# Recognizing a strand edge and a helical face on a DUF6848 protein

An exposed β-strand edge asks a partner for precisely placed backbone hydrogen bonds, while a helical face asks for side chains of complementary shape. This site on a DUF6848 domain-containing protein from Eubacteriales presented both, with nonpolar patches set among charged residues. A 66-residue minibinder had to satisfy them with a single fold. Every structure and effect described here was computed, and none rests on a binding measurement.

Target sequence: MQEIIEEKEDLKIGVIDEENLKAKYGKVYKVEVEIEDISEEFTFYFKAPNSASLNRYIKNASKKHLQAGIDFAQENVIEEQIEQFKNTIKDYVGISQMVATKLLGFLGFTDNVTAKKL

Starting binder: NIFAEFFRMGEKDAEKFLEEVVSEYAKELGISEDEAYFLFLKEFDEWADENFRIRVYLDGEIIESN

The predicted pose of the binder on its target:
């Protein structure tokens, strides 16, 4: 009985069932970040941002660029990883900034959305 | 390295850090604080691409790799 419960927790923590994610969320982006200097690896899955999420980012980014990116990344991470993502950015805010930029790029928003040619 | 320092901050500390850095960027470069904010984050993203290994997958296929 308890061994089965422990295996479920290990599976949720260590291994994400990618086929189940596609069934649940449709298009899912997997982002892997490896940082050799501190021997850290981060793996997060994001659902495709919808127009409401994009509009909130665009509206907020002109004033609070970092917070807009954090919110955008957080609302698009899969439900199974929301707590893990929040805990990660308590010590590594740069993960949220980097992820937000990648997600915007896949939707066709590149440097032009957040930066003007100077 | 200012980008490594920023990366390893928590959300609250990072906002305070950015307020100071952006103010100095704006003064040194003669640009607005909004422009300086965009510039810092753009440079951070470029630094991250050079210093981290980043892989993005869609449906089991790599769609971006540095």
């Amino acid at each position: 009985m308890q061994e089965i419960i422990e295996e479920k927790e290990d599976l949720k923590i260590g291994v994400i069932d990618e086929e189940n994610l596609k069934a649940k969320y449709g298009k899912v982006y997997k982002v892997e970040v490896e940082i050799e200097d501190i021997s850290e690896e981060f793996t997060f899955y994001f659902k495709a941002p919808n127009s409401a999420s994009l509009n909130r980012y665009i509206k907020n980014a002109s004033k609070k660029h970092l917070q807009a990116g954090i919110d955008f990344a957080q609302e698009n991470v899969i439900e199974e990883q929301i707590e893990q993502f929040k805990n990660t950015i308590k010590d590594y805010v740069g993960i949220s900034q980097m992820v937000a930029t990648k997600l915007l790029g896949f939707l066709g928003f590149t440097d032009n959305v957040t930066a003007k040619k100077l | 390295n200012i980008f490594a320092e920023f990366f390893r901050m928590g959300e609250k500390d990072a906002e305070k850090f950015l307020e100071e850095v952006v103010s100095e960027y704006a003064k040194e470069l003669g640009i607005s604080e909004d422009e300086a904010y965009f510039l810092f984050l753009k440079e951070f993203d470029e630094w991250a691409d050079e210093n981290f290994r980043i892989r993005v997958y869609l449906d089991g296929e790599i769609i971006e790799s540095n």

In the starting model, the binder's first strand paired with the target strand running from K30 to E34. Its three helices met the target's helices around H65 and L66 and from V93 to K102. Each step made one or two swaps in the parent sequence, meaning the best design up to that point, and was judged against it.

## 1. A14L and L41F

Binder A14, in the second helix, touched target V93, and L41, in the third, lay against target H65 and Q97. With both enlarged, computed binding went down.

Each new side chain added contact with target L66, but binder E11 lost its hold on target Q67 and I70, and binder E15 left L66. The extra bulk may have displaced the second helix, although neither swap could be blamed individually. Both were discarded.

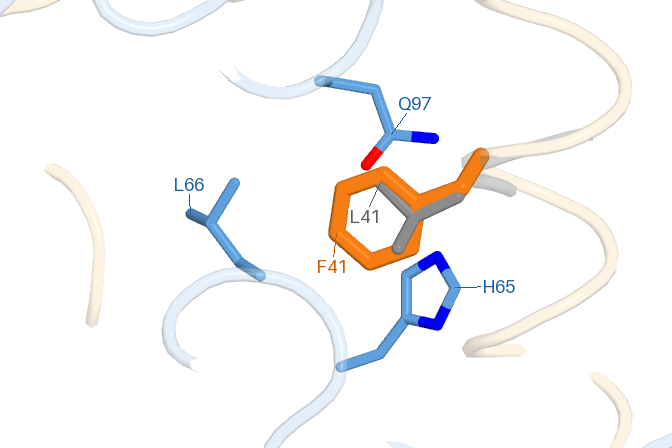
The L41F swap beside target H65, L66 and Q97, with the old side chain in gray, the new one in orange and target residues in blue. In every panel, a dashed line is a polar contact in that particular model; the text counts only contacts that most of the models share.

## 2. E64D

E64, on the binder's second strand, rested against target K102 and formed a salt bridge with it. Shortening it to aspartate left predicted affinity about the same.

D64 kept the salt bridge and touched target F106. The flexible lysine could apparently reach a carboxylate at either length. The parent sequence retained glutamate.

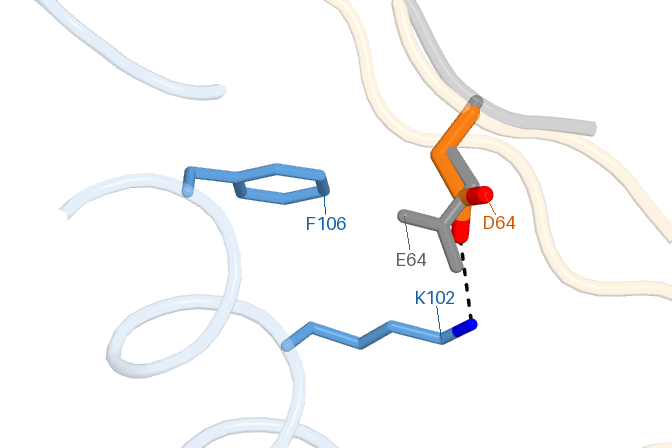
The E64D swap with target K102 and F106.

## 3. D45A and R53K

In the third helix, binder D45 hydrogen-bonded to target Q97 and T101. On the first strand, binder R53 paired through its backbone with target E34. The double swap ranked about level with the parent sequence.

A45 still touched T101 but gave up the hydrogen bonds, while K53 preserved the pairing and lay along E34. Unless the two effects cancelled, the aspartate's hydrogen bonds contributed little, perhaps because water could replace them. Neither swap was kept.

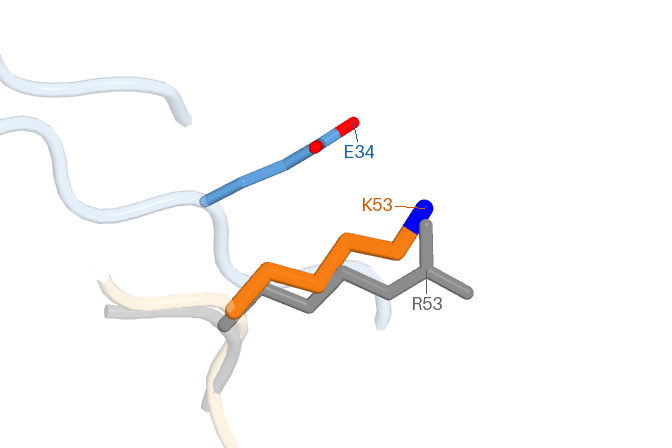
The R53K swap next to target E34.

## 4. I63V

I63, on the binder's second strand, contacted the aromatic rings of target Y29 and F106. Trimming it to valine made no appreciable difference to computed binding.

V63 reached only F106, and binder V56 picked up contact with target K102. A smaller branched, nonpolar side chain seemed sufficient here. Isoleucine stayed.

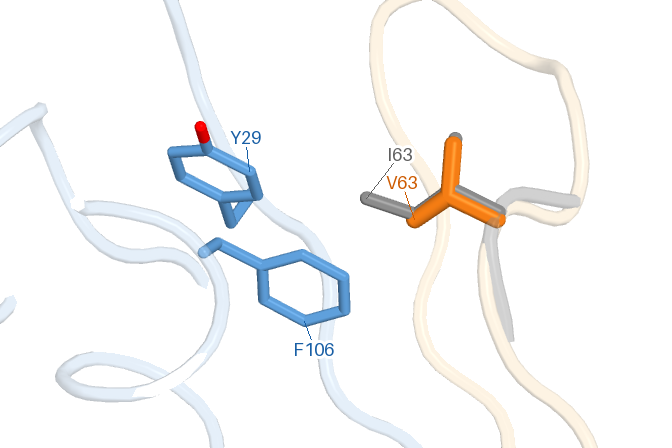
The I63V swap with target Y29 and F106.

## 5. D45R and D59I

These swaps replaced two binder carboxylates: D45, bonded to target Q97 and T101, and D59, which formed a salt bridge from the loop between the strands to target K22. Predicted affinity decreased sharply.

R45 found a salt bridge with target D111. I59 touched target E18, V28, K30 and Y45 and made a backbone hydrogen bond with V28, but the original polar links at both positions disappeared. Leaving K22 without its partner, or putting a long cation near target K102, could each have been costly. Despite their new contacts, the swaps were dropped.

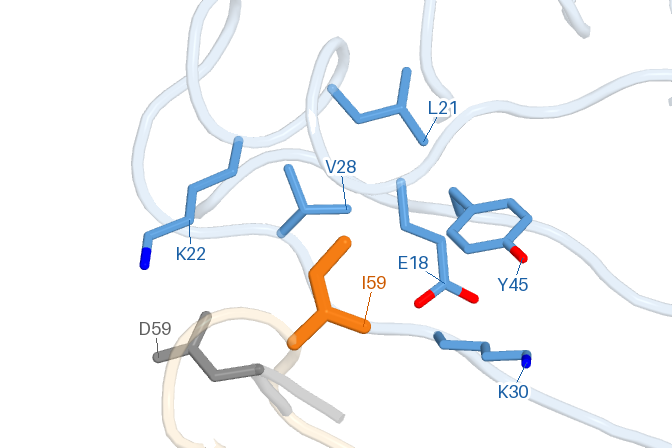
The D59I swap among target E18, L21, K22, V28, K30 and Y45.

## 6. F38M

Binder F38, in the third helix, touched target T114 near the end of that chain. Methionine in its place was computed to be roughly neutral.

M38 leaned on target H65 instead. This easy exchange of partners suggested that the position had no specific need for an aromatic ring. The parent sequence was unchanged.

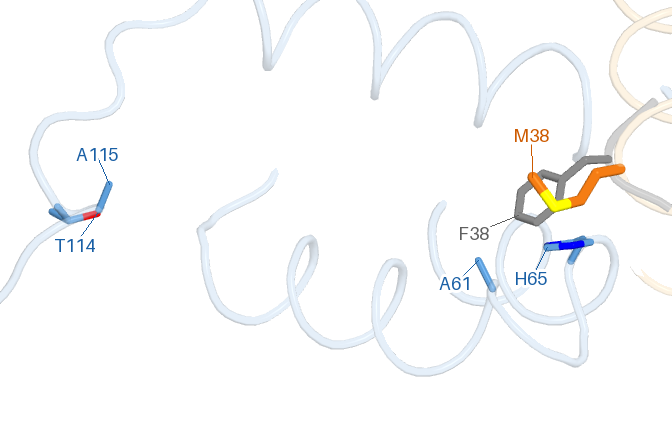
The F38M swap with target A61, H65, T114 and A115.

## 7. E11P

At the start of the binder's second helix, E11 hydrogen-bonded to target Q67 and touched I70. When it became proline, computed binding went up.

P11 lost the hydrogen bond but nestled against target I70, K90 and V93. Its compact nonpolar ring probably suited this patch better than a carboxylate did. Proline also fits the first turn of a helix, where its missing amide hydrogen costs little and its rigidity can steady the backbone. E11P entered the parent sequence.

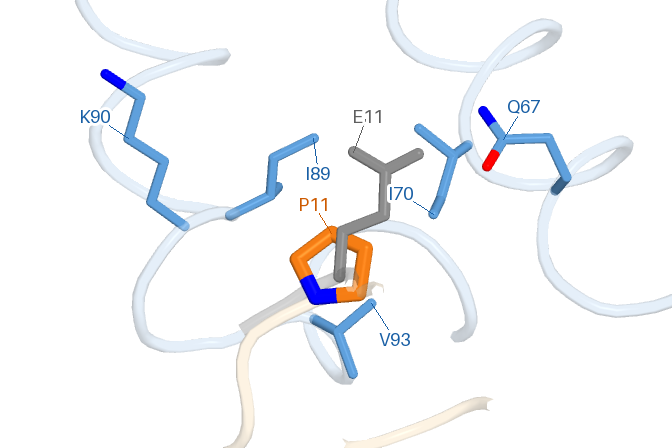
The E11P swap with target Q67, I70, I89, K90 and V93.

## 8. F38V and F52L

In the new parent sequence, F38 lay against target H65, and F52, in the loop before the first strand, covered target V33 and I35. Replacing both rings with smaller aliphatic groups was computed to be favorable.

V38 only grazed H65, while L52 kept both of its predecessor's partners. With no contacts gained, the cause was uncertain, though reduced crowding was plausible. The benefit could not be assigned to either swap, and both were carried forward.

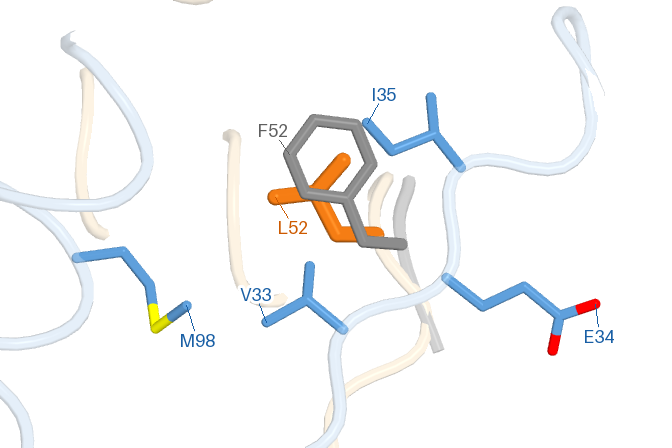
The F52L swap with target V33, E34, I35 and M98.

## 9. R53K

Binder R53 now lay along target E34 and formed a salt bridge with it, in addition to the backbone pairing. Lysine, this time introduced alone, left predicted affinity essentially unchanged.

K53 maintained the pairing and side-chain contact without the salt bridge. An ion pair on a strand surface may gain little once the cost of shedding water is paid. Arginine remained.

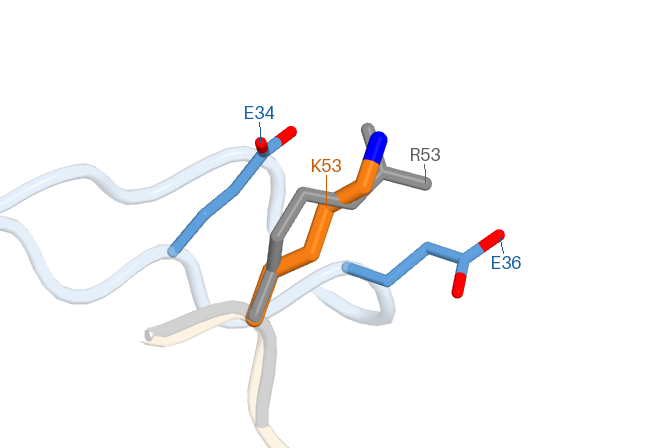
The R53K swap with target E34 and E36.

## 10. Y57F

Y57, on the binder's first strand, paired through its backbone with target K30, lay across K30 and E32, and hydrogen-bonded to E32. Removing its hydroxyl was expected neither to help nor to hurt noticeably.

F57 lost only the bond to E32. The ring and backbone therefore appeared to supply most of what this position offered. The swap was not adopted.

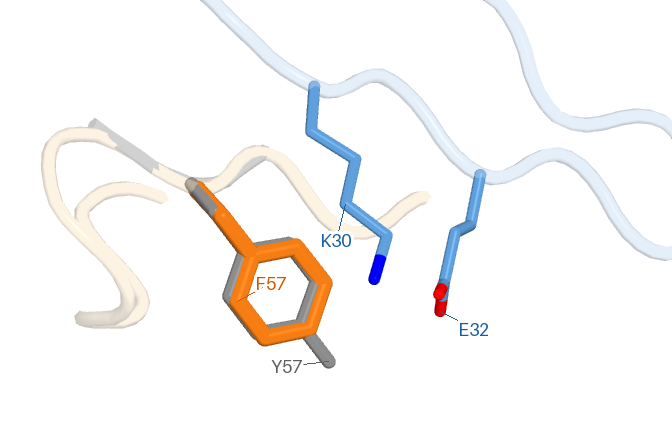
The Y57F swap over target K30 and E32.

## 11. Y37W and R53Q

Binder Y37, in the third helix, contacted target H65, while R53 held its pairing and salt bridge with target E34. The variant with tryptophan and glutamine ranked much like the parent sequence.

W37 extended to target L66, as binder E15 and L18 lost contact with it, and binder D34 gained a hydrogen bond to H65. The larger ring may simply have traded one set of contacts for another. Q53 preserved the strand pairing, again suggesting that charge was secondary there. Neither swap was retained.

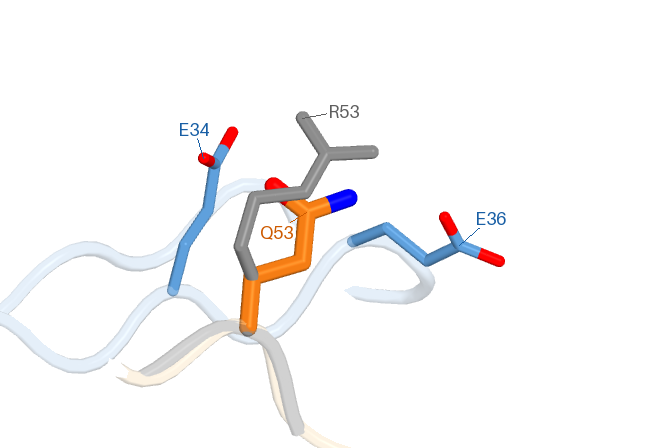
The R53Q swap with target E34 and E36.

## 12. D34S

Binder D34, in the third helix, made only glancing contact with target S62 and H65. Computed binding held steady when it was changed to serine.

S34 just brushed H65. At the rim of the interface, either small polar residue could presumably stay mostly hydrated. The parent sequence kept aspartate.

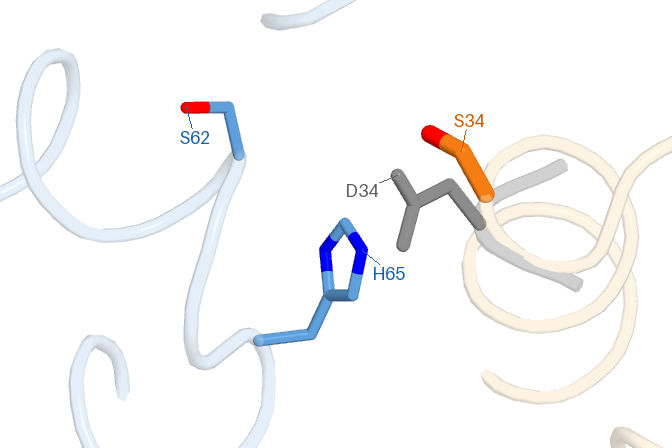
The D34S swap near target S62 and H65.

## 13. P11L and R55Q

Binder P11 sat against target I70, K90 and V93, and R55 paired through its backbone with target E32. Together, the two swaps were computed to be unfavorable.

L11 touched target L66 and I70 but no longer K90 or V93, while Q55 kept the pairing. Losing proline's fit and rigidity was a likely cause, consistent with step 7. Removing a positive charge near E32 could also have contributed. Both swaps were rejected.

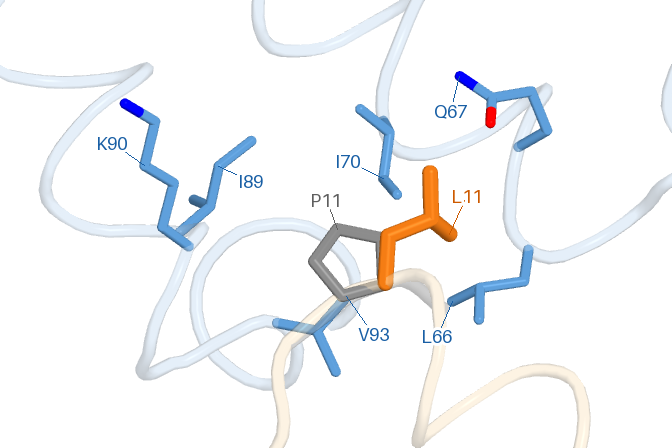
The P11L swap with target L66, Q67, I70, I89, K90 and V93.

## 14. L58M

L58, at the end of the binder's first strand, rested on target K27 and Y29. Exchanging it for methionine had little effect on predicted affinity.

M58 met the same residues. The lysine's hydrocarbon stem and the tyrosine ring seemed to accept either nonpolar shape. Leucine stayed in place.

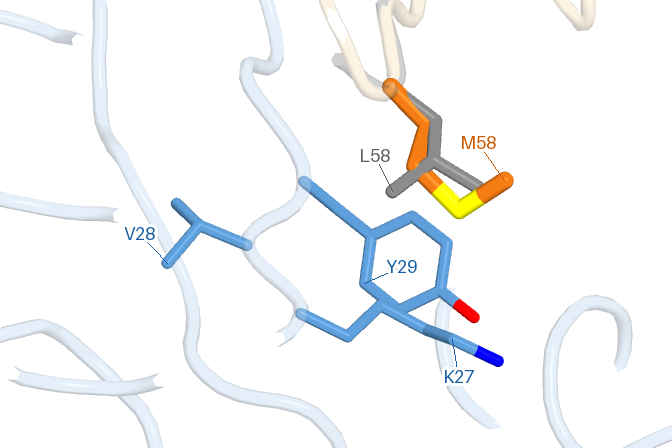
The L58M swap with target K27, V28 and Y29.

## 15. F44L and Y57F

From the third helix, binder F44 lay against target G94 and Q97, while Y57 spanned target K30 and E32. With both replaced, the design ranked lower.

L44 lost G94 and scarcely reached Q97, and binder L41 also lost Q97. F57 behaved as in step 10, where it had been neutral in the same parent sequence, so F44L was the probable cause. Glycine leaves an open patch on a helix, which a broad ring could likely cover better than leucine. The pair was set aside.

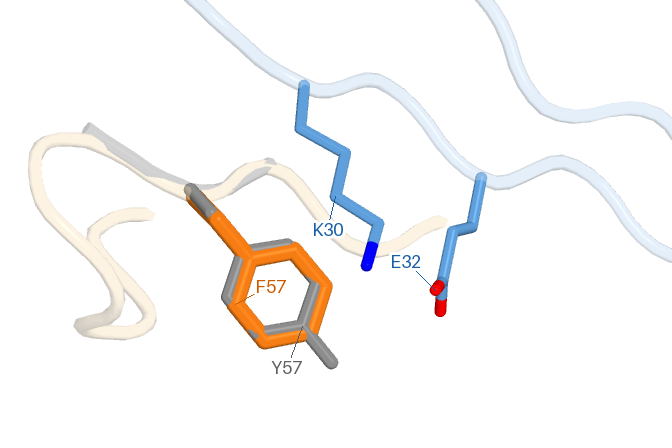
The Y57F swap beside target K30 and E32.

## 16. F7Y and D45E

F7, in the binder's first helix, sat among target I35, Y92, G94 and I95, with backbone hydrogen bonds to V93 and G94. Binder D45 bonded to target Q97 and T101. Adding a hydroxyl to one and a methylene to the other sent computed binding steeply down.

Y7 retained the same contacts, whereas E45 touched T101 without either hydrogen bond. Since those bonds had also vanished in the neutral step 3, their loss alone was an unlikely explanation. A hydroxyl in a largely nonpolar pocket, or a poorly accommodated longer acid, might have been responsible. Neither swap was carried forward.

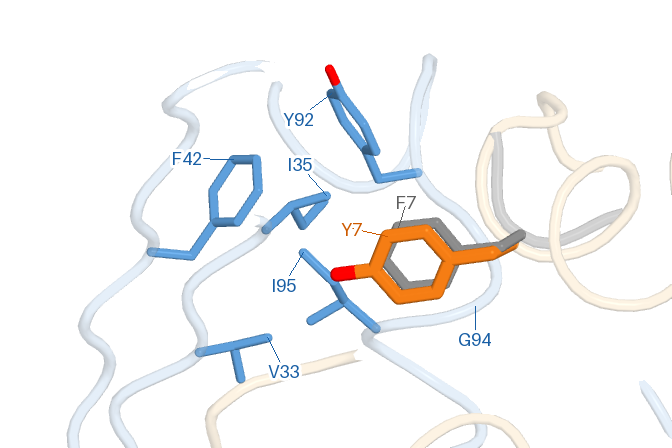
The F7Y swap among target V33, I35, F42, Y92, G94 and I95.

## 17. M9N

M9, in the loop joining the binder's first two helices, made a backbone hydrogen bond with target V93. Predicted affinity decreased with asparagine there.

N9 kept that bond, but nearby contacts slipped: binder F6 left target V93, P11 left K90, and D45 lost its bond to Q97. Methionine may have helped position the loop and its flanking helices, an indirect role that a short polar side chain could not fill. It was retained.

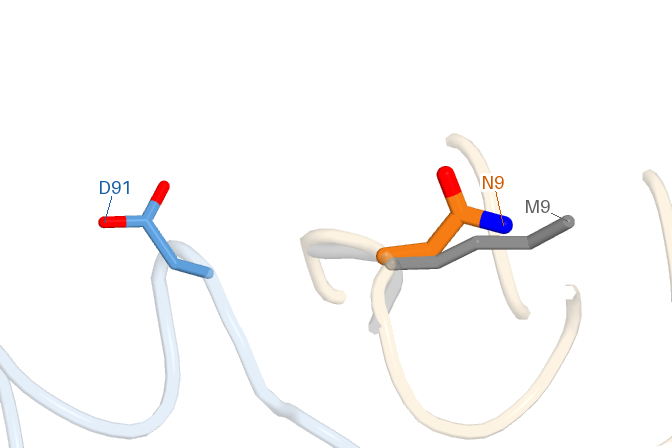
The M9N swap near target D91.

## 18. L18A

L18, in the binder's second helix, touched target L66. Cutting it back to alanine was expected to help binding.

A18 made no lasting contact with the target, and binder E15 also left L66. Elsewhere, binder R8 gained a salt bridge with target D37, and binder D34 gained a hydrogen bond to H65. Those links had each appeared before in variants that did not improve, so the contacts did not fully explain the result. Less bulk may have let the helices settle more comfortably. L18A was kept.

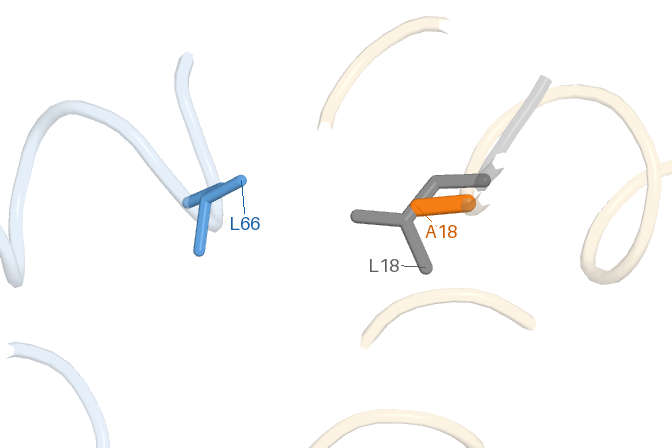
The L18A swap beside target L66.

## The resulting design

The best design combined E11P, L18A, F38V and F52L. It ranked far higher than the starting binder in predicted binding, and its interface was modelled with confidence.

Final binder: NIFAEFFRMGPKDAEKFAEEVVSEYAKELGISEDEAYVLFLKEFDEWADENLRIRVYLDGEIIESN

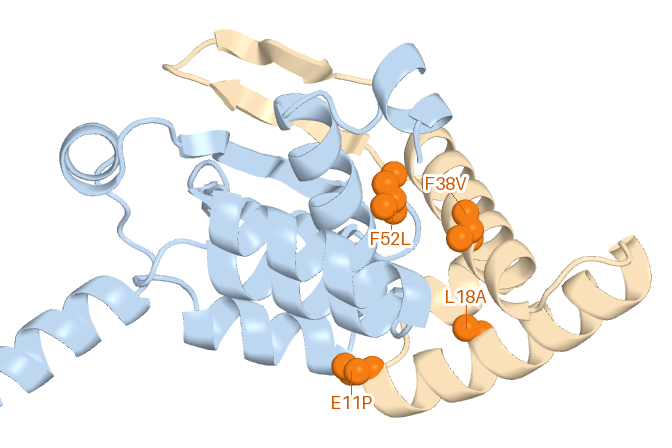
The final complex, with the target in pale blue, the binder in pale orange and the side chains that differ from the start as orange spheres.

## What the predictions favored

The modelled interface rested on two sets of backbone hydrogen bonds. Binder positions 53, 55 and 57 paired with target E34, E32 and K30, while positions 7, 9 and 10 engaged target K90, V93 and G94. Along the strand, the side-chain salt bridge at 53 and the hydroxyl at 57 appeared dispensable.

Around this framework, the predictions favored fitted nonpolar groups: proline at binder position 11 against target I70 and V93, phenylalanine at 44 over target G94, and methionine at 9. Phenylalanine remained the safer choice at 7, in the pocket by target I35 and I95. Small residues were favored at 18 and, as a pair, valine at 38 with leucine at 52. Positions 58 and 63 tolerated similar nonpolar alternatives, and binder acids at 49, 59 and 64 complemented target K22 and K102.

The changes to avoid were a short polar residue at 9, leucine at 44, and added bulk at 14 and 41 together. Longer charged residues at 45, tyrosine at 7 and isoleucine at 59 also called for caution, although each was seen only in a double swap. On this surface, additional contacts did not reliably raise predicted affinity, and well-seated compact side chains often fared better than larger ones.